# Shaping a nanobody against a plasminogen kringle domain

The starting design is a nanobody that sits with all three of its binding loops, the CDRs, against a kringle domain of plasminogen from the wallaby Notamacropus eugenii.

Target sequence: ECYEGKGENYRGTTSTTISGKKCQAWSSMTPHQHKKTPDNFPNADLIRNYCRNPDGDKSPWCYTMDPTVRWEFCNLEKC

Starting nanobody: QVQLVESGGALVQPGGSLRLSCAASGRTSSIQAMRWYRQAPGKEREWVAYILIGSGVKLYEDSVKGRFTISRDDARNTVYLQMNSLKPEDTAVYYCAAKVLVDGDFESYWGQGTQVTVSS

Structure prediction before any mutation:
């Protein structure tokens, strides 16, 4: 799996971060409360805990299941 | 509510080195990442290096890997970009940026930029 550009259209199923942490689901507020939810970003495909780029950062990312680390970029390479 | 001030931009010869600094002030405890971007004349602003505050992970754009190093002095809320083996294509205005958590969302704060010119 890889992403093109900044991965704004990445629709794959990678759910791990660059440090190996599991992604938090976008619809979940635990462990991290946030506002990047499927309802608020309906065109960003914020499904389950898959890595996505809803806000135009440099690459796909997610909130992490580690309560001490809010978010990280994902373990994905650019194509 | 974060202020960023870059410094250290200069004219250097190819093969030279330069260290940029970015001092952060204000609500620095909300900073999630510090990053360097650059914009060459006629080009879009592109990312150069990131440091993620929570995990400490450092990331580099491919064209600068092995030449540039991002680092942080936690005591001074300052981030550095050590640039070695500089090339003419590194000529750009370099911007410091912070990804900041505000009311459960992310906002970006930018400095004014510092000019780096690499020419013989």
């Amino acid at each position: 799996e890889c992403y093109e550009g900044k991965g704004e259209n990445y629709r794959g199923t990678t759910s791990t971060t660059i440090s190996g942490k599991k992604c938090q689901a976008w619809s979940s507020m635990t462990p991290h409360q946030h506002k990047k939810t499927p309802d608020n970003f309906p065109n960003a495909d914020l499904i389950r805990n898959y890595c996505r780029n809803p806000d135009g950062d440099k690459s796909p990312w997610c909130y992490t299941m580690d309560p001490t680390v809010r978010w990280e970029f994902c373990n994905l390479e650019k194509c | 509510q974060v202020q960023l001030v870059e410094s250290g931009g200069a004219l250097v010869q190819p093969g030279g080195s330069l260290r940029l600094s970015c001092a952060a002030s204000g609500r620095t405890s909300s900073i999630q990442a510090m990053r360097w971007y650059r914009q060459a004349p006629g080009k879009e602003r592109e990312w150069v290096a990131y440091i993620l505050i929570g995990s400490g992970v450092k990331l580099y754009e491919d064209s600068v890997k092995g030449r540039f190093t991002i680092s942080r002095d936690d005591a001074r809320n300052t981030v550095y970009l050590q640039m070695n083996s500089l090339k003419p294509e590194d000529t750009a205005v370099y911007y410091c940026a912070a990804k900041v958590l505000v009311d459960g969302d992310f906002e970006s704060y930018w400095g004014q930029g510092t000019q780096v010119t690499v020419s013989s």

Residues are numbered sequentially along each chain, not by an antibody scheme. CDR1 rests on target Trp71, and CDR2 covers a patch that includes target Ile18 and Phe73. CDR3 reaches target Lys35, Lys36 and Arg70, while binder Arg35 and Lys99 form salt bridges with target Asp57.

All structures and outcomes here are computed predictions about the interface, not measurements. Each round makes substitutions in the working design, the best one so far.

## The loops around target Arg70 and Trp71

Binder Gln32 lies against target Trp71. What happens when Q32E gives it a negative charge? Predicted binding is about the same, and the substitution is not kept. Glu32 leans on target Arg70 instead, and binder Asp103 gains a salt bridge to target Lys35, with no evident net benefit.

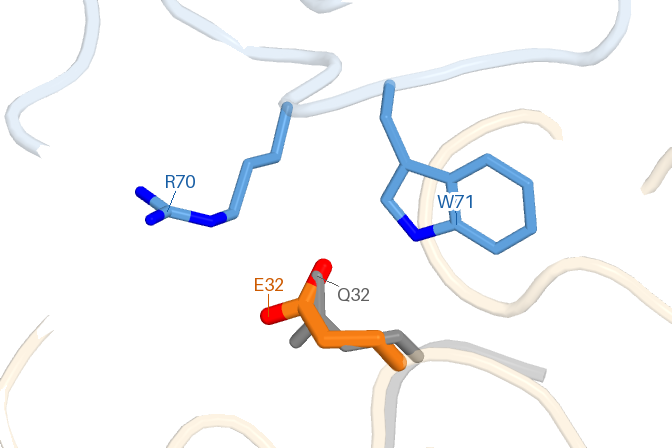
Q32E is shown with the old side chain in gray, the new one in orange, and target Arg70 and Trp71 in blue. The close-ups each come from a single predicted structure, whose polar contacts are dashed; the text goes by what most predictions agree on, which may be fewer bonds.

What if Q32E comes with V57T and L101D, altering binder contacts with target Trp71, Ile18 and Arg70, respectively? Binding is expected to change little, so the starting design stays. Glu32 and Asp101 both form salt bridges with Arg70, but Thr57 only grazes Ile18, and binder Ser55 loses its hydrogen bond to target Glu72. Gains and losses may cancel.

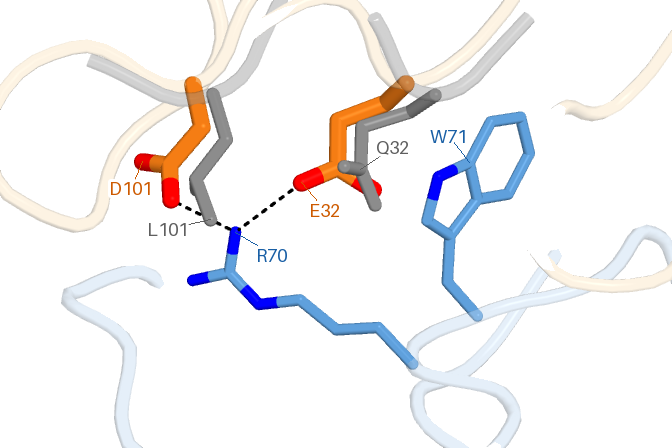
Q32E and L101D are shown with target Arg70 and Trp71.

Binder Gly54 skims target Val69, and binder Gly104 makes a backbone hydrogen bond with target Lys35. How do G54A and G104L fare together with Q32E? The trio is predicted to bind far more tightly and becomes the working design.

Leu104 packs against target Gln33 and Lys35 and makes a backbone hydrogen bond to Arg70. Glu32 hydrogen-bonds to target Trp71, binder Asp103 pairs with Lys35, and Ala54 stays peripheral. Leucine's added surface is a plausible cause, but this round alone cannot divide the credit.

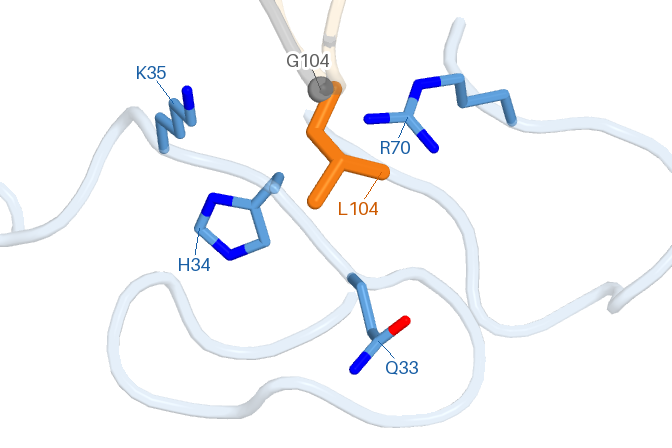
G104L is shown with target Gln33, His34, Lys35 and Arg70.

Binder Ile53 has no lasting contact with the target. Does the more polar I53T matter? By the model, the design is about as likely to bind, and Ile53 stays. Thr53 also makes no firm contact, and binder Glu32 loses its hydrogen bond to target Trp71 at little apparent cost.

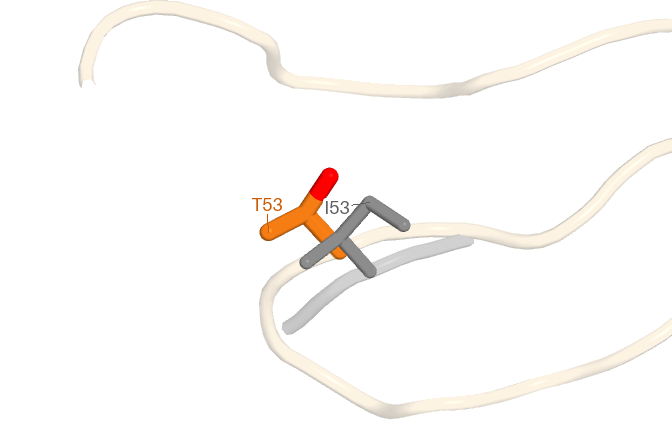
I53T is shown with no target residue close enough to draw.

Binder Ala33 touches target Trp71. What does the larger side chain of A33L do there? It is predicted to impair binding and is dropped. Leu33 still meets the ring, but binder Leu52 loses contact with it, and binder Tyr50 stops packing against target Asp57. The extra bulk probably crowds its neighbors.

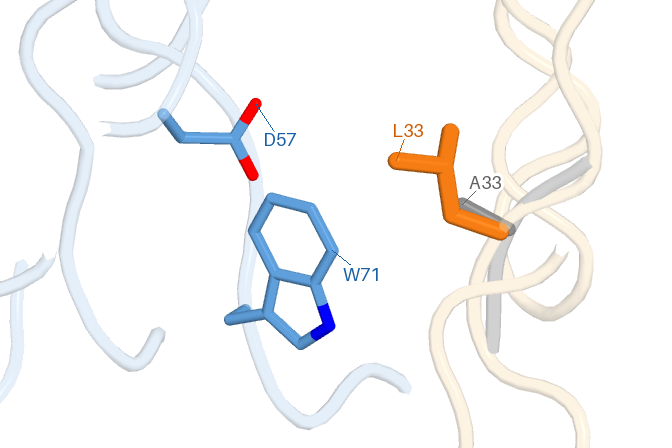
A33L is shown with target Asp57 and Trp71.

What happens when L104G removes the binder side chain lying along target Gln33 and Lys35? The design is predicted to bind far more weakly, so leucine stays. Gly104 returns to its backbone bond with Lys35, while the bond to target Arg70 and binder Asp103's salt bridge disappear. This single reversal ties much of the earlier gain to Leu104, which may both cover target surface and steady a loop that glycine leaves flexible.

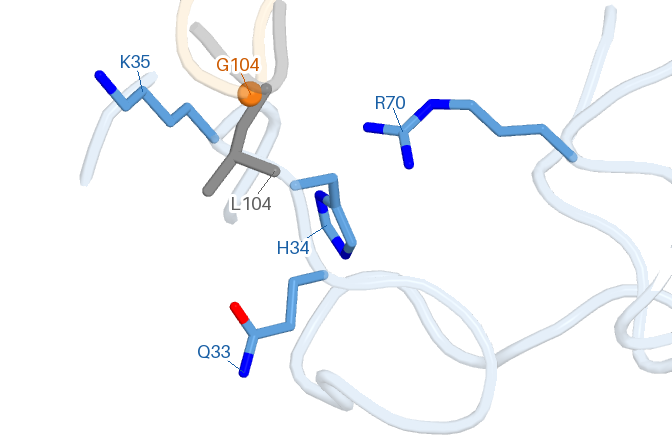
L104G is shown with target Gln33, His34, Lys35 and Arg70.

## CDR2, CDR3 and the target's aromatic surface

Binder Ile53 and Lys58 make no firm target contact, and Ala54 only brushes target Thr68 and Val69. What comes of combining I53T, A54G and K58I? Predicted binding holds roughly level, and the set is not kept. None of the new residues engages the target closely, though binder Phe106 gains contact with target Lys36 and binder Ala33 loses touch with Trp71.

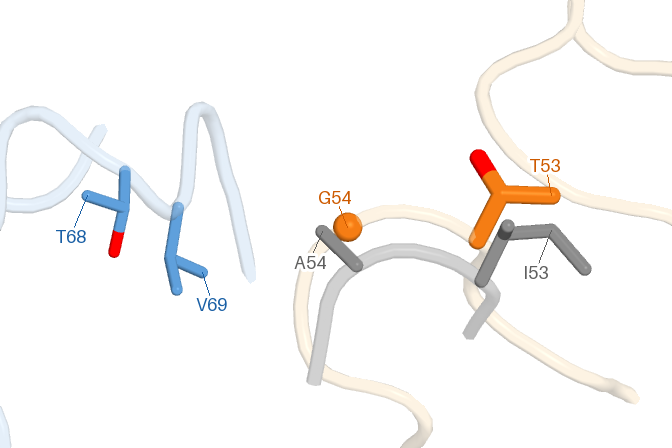
A54G and I53T are shown with target Thr68 and Val69.

Binder Leu52 lies on target Trp71, Glu72 and Phe73, binder Lys99 pairs with target Asp55 and Asp57, and binder Phe106 nestles among target Trp61, Tyr63, Arg70 and Trp71. How does the interface take L52F, K99Y and F106D? Together they are expected to hurt binding and are set aside.

Phe52 no longer reaches Glu72, and Tyr99 offers a hydrogen bond to Asp57 in place of the salt bridges. Asp106 trades aromatic packing for polar links to target Lys36, Tyr63 and Arg70. Lost charge pairing and lost nonpolar burial could each contribute.

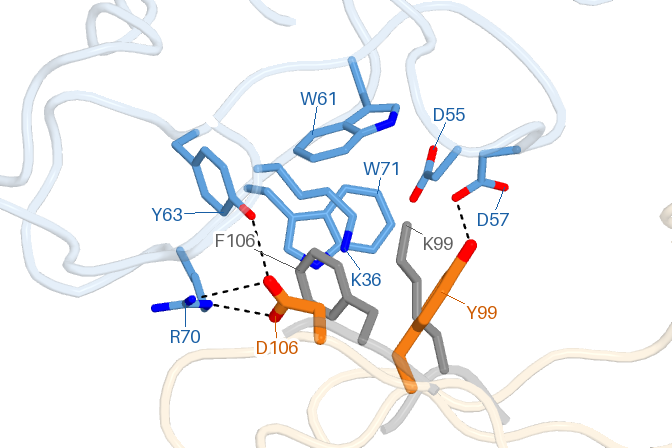
F106D and K99Y are shown with target Lys36, Asp55, Asp57, Trp61, Tyr63, Arg70 and Trp71.

Binder Tyr50 hydrogen-bonds to target Asp57 and rests against target Lys58 and Phe73. What follows from Y50T? The design is predicted to bind slightly more weakly, and the substitution is not adopted. Thr50 hardly reaches Phe73, and a small, partly polar side chain may be a poor partner for that ring.

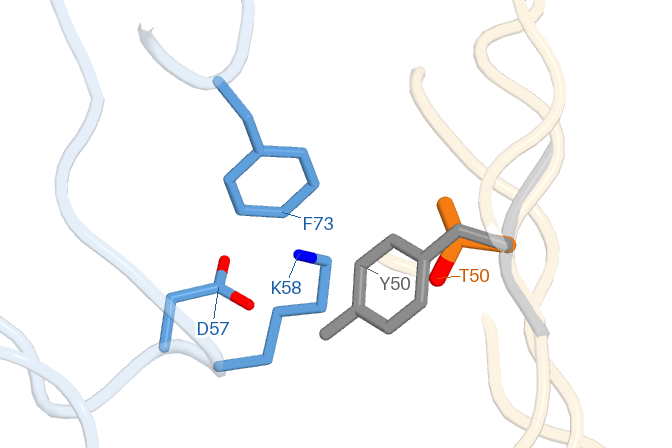
Y50T is shown with target Asp57, Lys58 and Phe73.

Binder Ala54 sits at the rim, Leu59 spans target Ile18, Lys58 and Phe73, and Leu104 covers target Gln33 and Lys35. What do A54S, L59S and L104W do together? By the model, this variant is far less likely to bind, and it is discarded.

Ser54 and Ser59 make only glancing contacts, Trp104 still covers Gln33 and Lys35 but lacks the bond to target Arg70, and binder Tyr50 lets go of target Asp57. The cost may come from stripping nonpolar surface at 59, adding bulk at 104, or both.

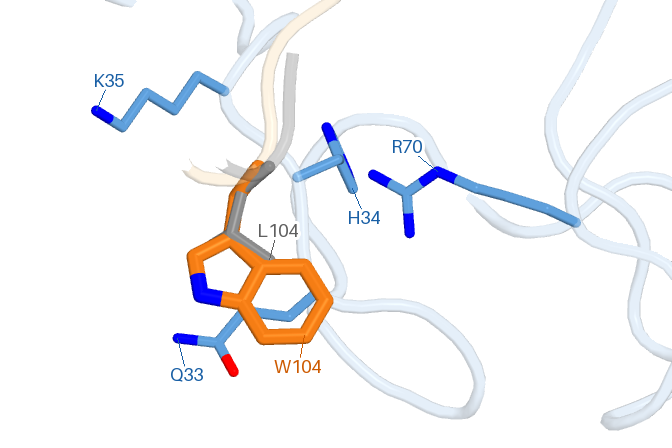
L104W is shown with target Gln33, His34, Lys35 and Arg70.

What if Y50K puts a positive charge where the binder's tyrosine meets target Asp57, Lys58 and Phe73? It is predicted to impair binding severely and is rejected. The model cannot place this nanobody reliably, so there are no new contacts to read. A charge may be unwelcome beside the Phe73 ring and the target's lysine.

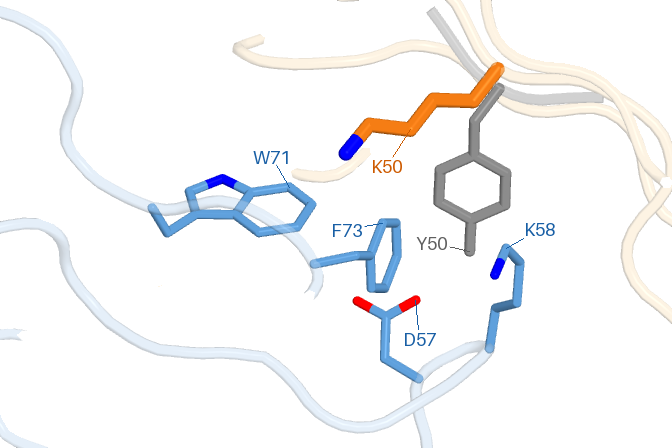
Y50K is shown with target Asp57, Lys58, Trp71 and Phe73.

The binder's own Lys58 has no consistent partner on the target. What does K58I do alone? It is predicted to improve binding and joins the working design. Ile58 has no such partner either, so the contacts explain neither the gain nor its absence when I53T and A54G come along.

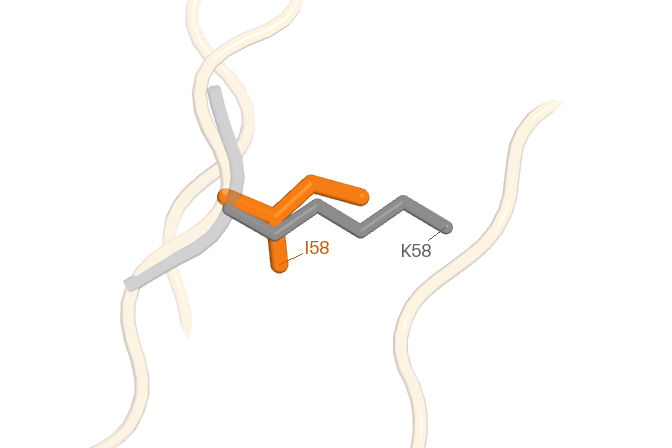
K58I is shown with no target residue close enough to draw.

Binder Leu101 rests against target Arg70. How does L101D, with a charge opposite to arginine's, fare alone? It is expected to hurt binding, though with some doubt, and leucine stays. Asp101 forms the salt bridge, but binder Phe106 loses contact with Arg70. The ion pair may not repay the lost packing and the cost of shedding water.

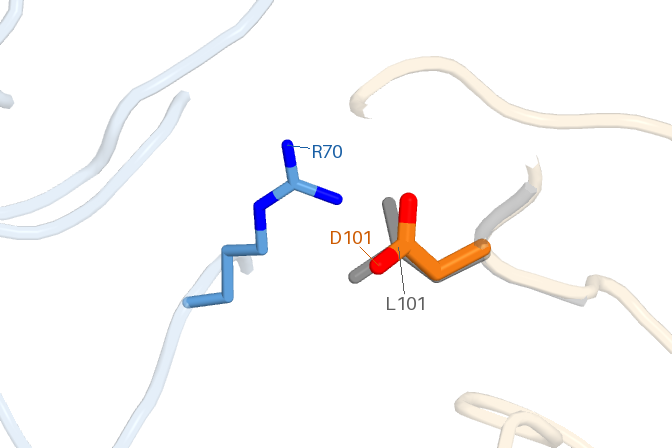
L101D is shown with target Arg70.

What about Y50R, L101D and L104W together, replacing binder residues that touch target Asp57 and Phe73, Arg70, and Gln33 and Lys35, respectively? The design is predicted to bind far more weakly and is dropped. No dependable arrangement of the complex emerges. Arg50 is a suspect, given the lysine result, but its effect cannot be separated from the others.

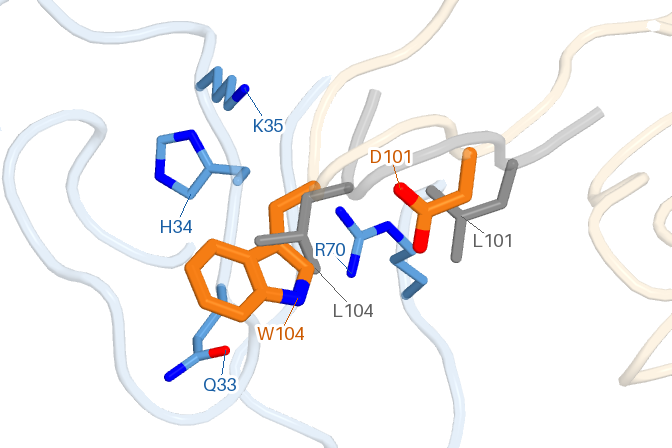
L104W and L101D are shown with target Gln33, His34, Lys35 and Arg70.

Binder Leu59 contacts target Ile18, Lys58 and Phe73. How does an aromatic ring, through L59F, suit that patch? The model makes binding less likely, so Leu59 remains. Phe59 keeps the same partners, but binder Leu52 parts from target Glu72 and Phe73, and binder Ser55 from target Val69. The ring seems to fit at the expense of the rest of CDR2.

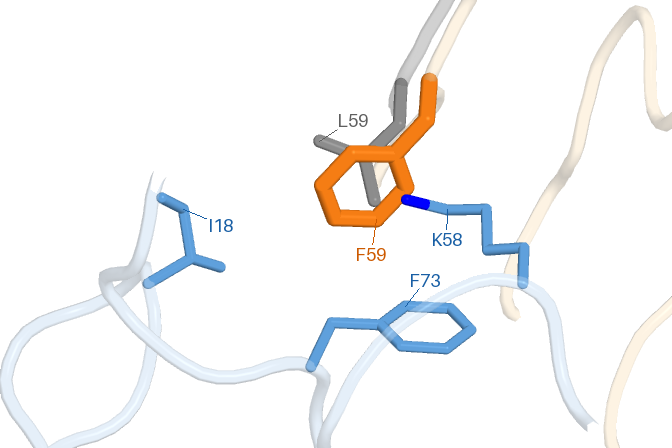
L59F is shown with target Ile18, Lys58 and Phe73.

## The side chains facing target Trp71 and Phe73

In the working design's current model, binder Glu32 only skirts target Arg70 and Trp71. Does reverting it with E32Q matter? Predicted binding is essentially unchanged, and Glu32 stays. Gln32 is just as loosely engaged, although binder Arg35 loses its salt bridge to target Asp57. The charge at 32 appears to matter little.

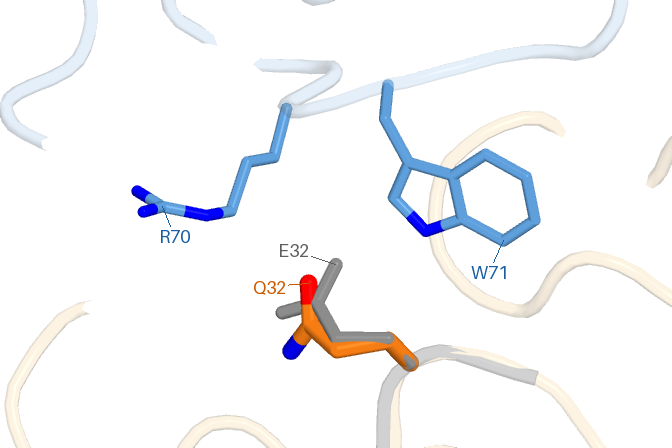
E32Q is shown with target Arg70 and Trp71.

Binder Phe106 sits among target Trp61, Tyr63, Arg70 and Trp71. What happens when F106L keeps it nonpolar but removes the ring? The prediction is that it probably binds more weakly, so phenylalanine stays. Leu106 retains the aromatic partners and adds a backbone hydrogen bond to target Lys36, but both it and binder Leu104 lose hold of Arg70. The broader ring may help keep that arginine in place.

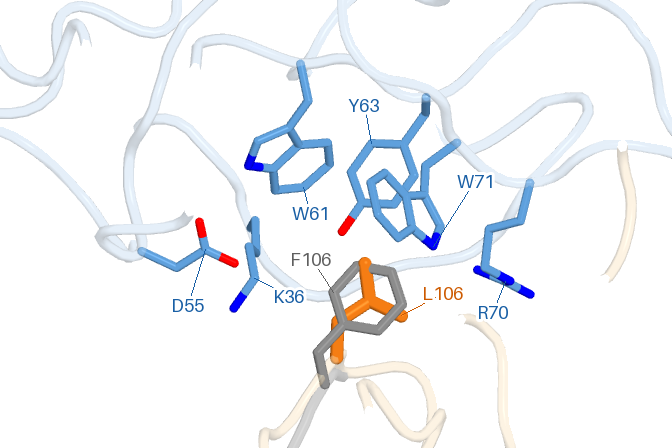
F106L is shown with target Lys36, Asp55, Trp61, Tyr63, Arg70 and Trp71.

What does Y50V do in place of the binder tyrosine that bonds to target Asp57 and touches target Lys58 and Phe73? It is predicted to improve binding and is carried forward. Val50 simply packs against Phe73, so the hydrogen bond appears dispensable. Valine resembles threonine with a methyl replacing the hydroxyl, which suggests that nonpolar character matters here, although the two are tested with different binder residues at 58.

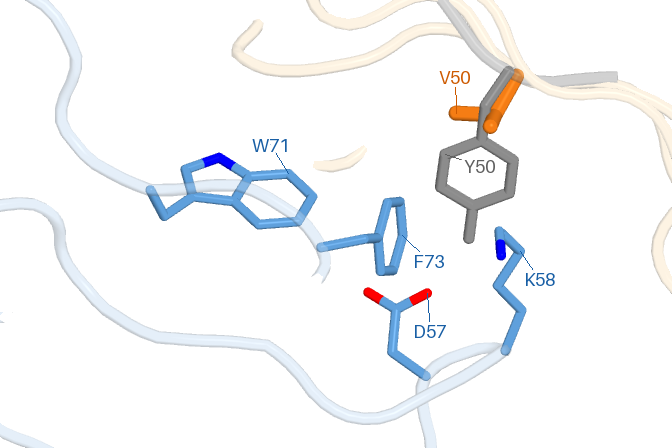
Y50V is shown with target Asp57, Lys58, Trp71 and Phe73.

Binder Leu52 lies across target Trp71, Glu72 and Phe73. How does the much larger ring of L52W fare? It is expected to hurt binding greatly and is not kept. Trp52 adds contact with target Ile18 and a hydrogen bond to the Trp71 backbone. However, binder Glu32 loses its bond to Trp71, and binder Ala33 and Val50 lose their packing, as though the ring wedges the surfaces apart.

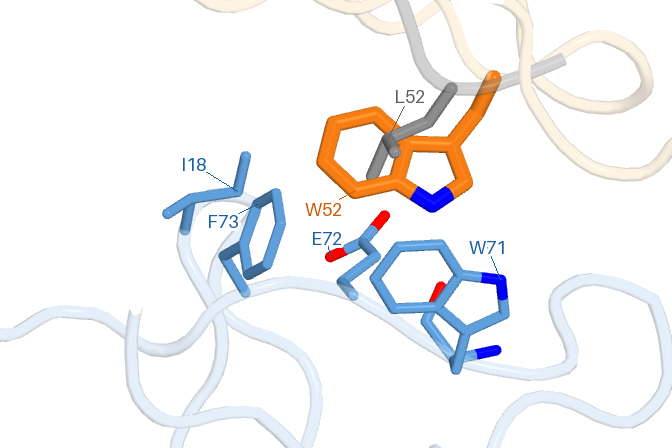
L52W is shown with target Ile18, Trp71, Glu72 and Phe73.

## The whole interface

The best design carries Q32E, Y50V, G54A, K58I and G104L, and is predicted to bind far more tightly than the start, with a confidently modelled interface.

Final nanobody: QVQLVESGGALVQPGGSLRLSCAASGRTSSIEAMRWYRQAPGKEREWVAVILIASGVILYEDSVKGRFTISRDDARNTVYLQMNSLKPEDTAVYYCAAKVLVDLDFESYWGQGTQVTVSS

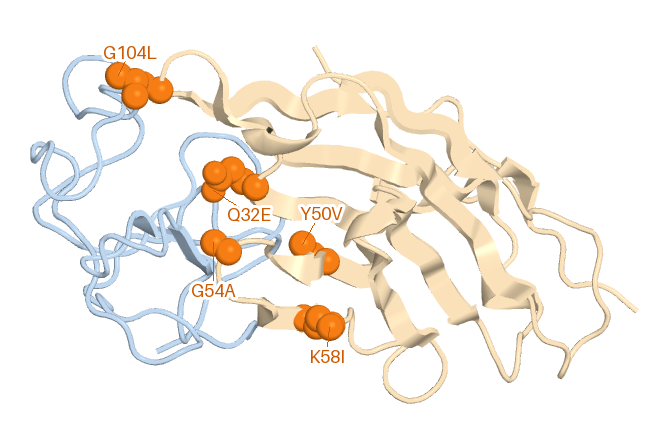
The final complex has the target in pale blue, the binder in pale orange, and side chains that differ from the start as orange spheres.

The predictions favor closely fitted nonpolar side chains on the binder. Leu104 against target Gln33 and Lys35 has the strongest support. The target's aromatic surface is best met by a small Ala33, a compact Val50, leucines at 52 and 59, and probably Phe106, with Leu101 probably preferable to an acid beside target Arg70. Binder Ile58 is favored for reasons the contacts do not reveal.

The modelled interface also keeps salt bridges from binder Arg35 and Lys99 to the target's aspartates, and from binder Asp103 and Asp105 to target Lys35 and Lys36, though none of these binder residues is tested alone. Binder positions 32, 53 and 54 appear tolerant of the modest changes tried. The predictions argue against glycine at 104, positive charge at 50, and extra bulk at 33, 52 or 59, where a larger residue costs its neighbors their contacts.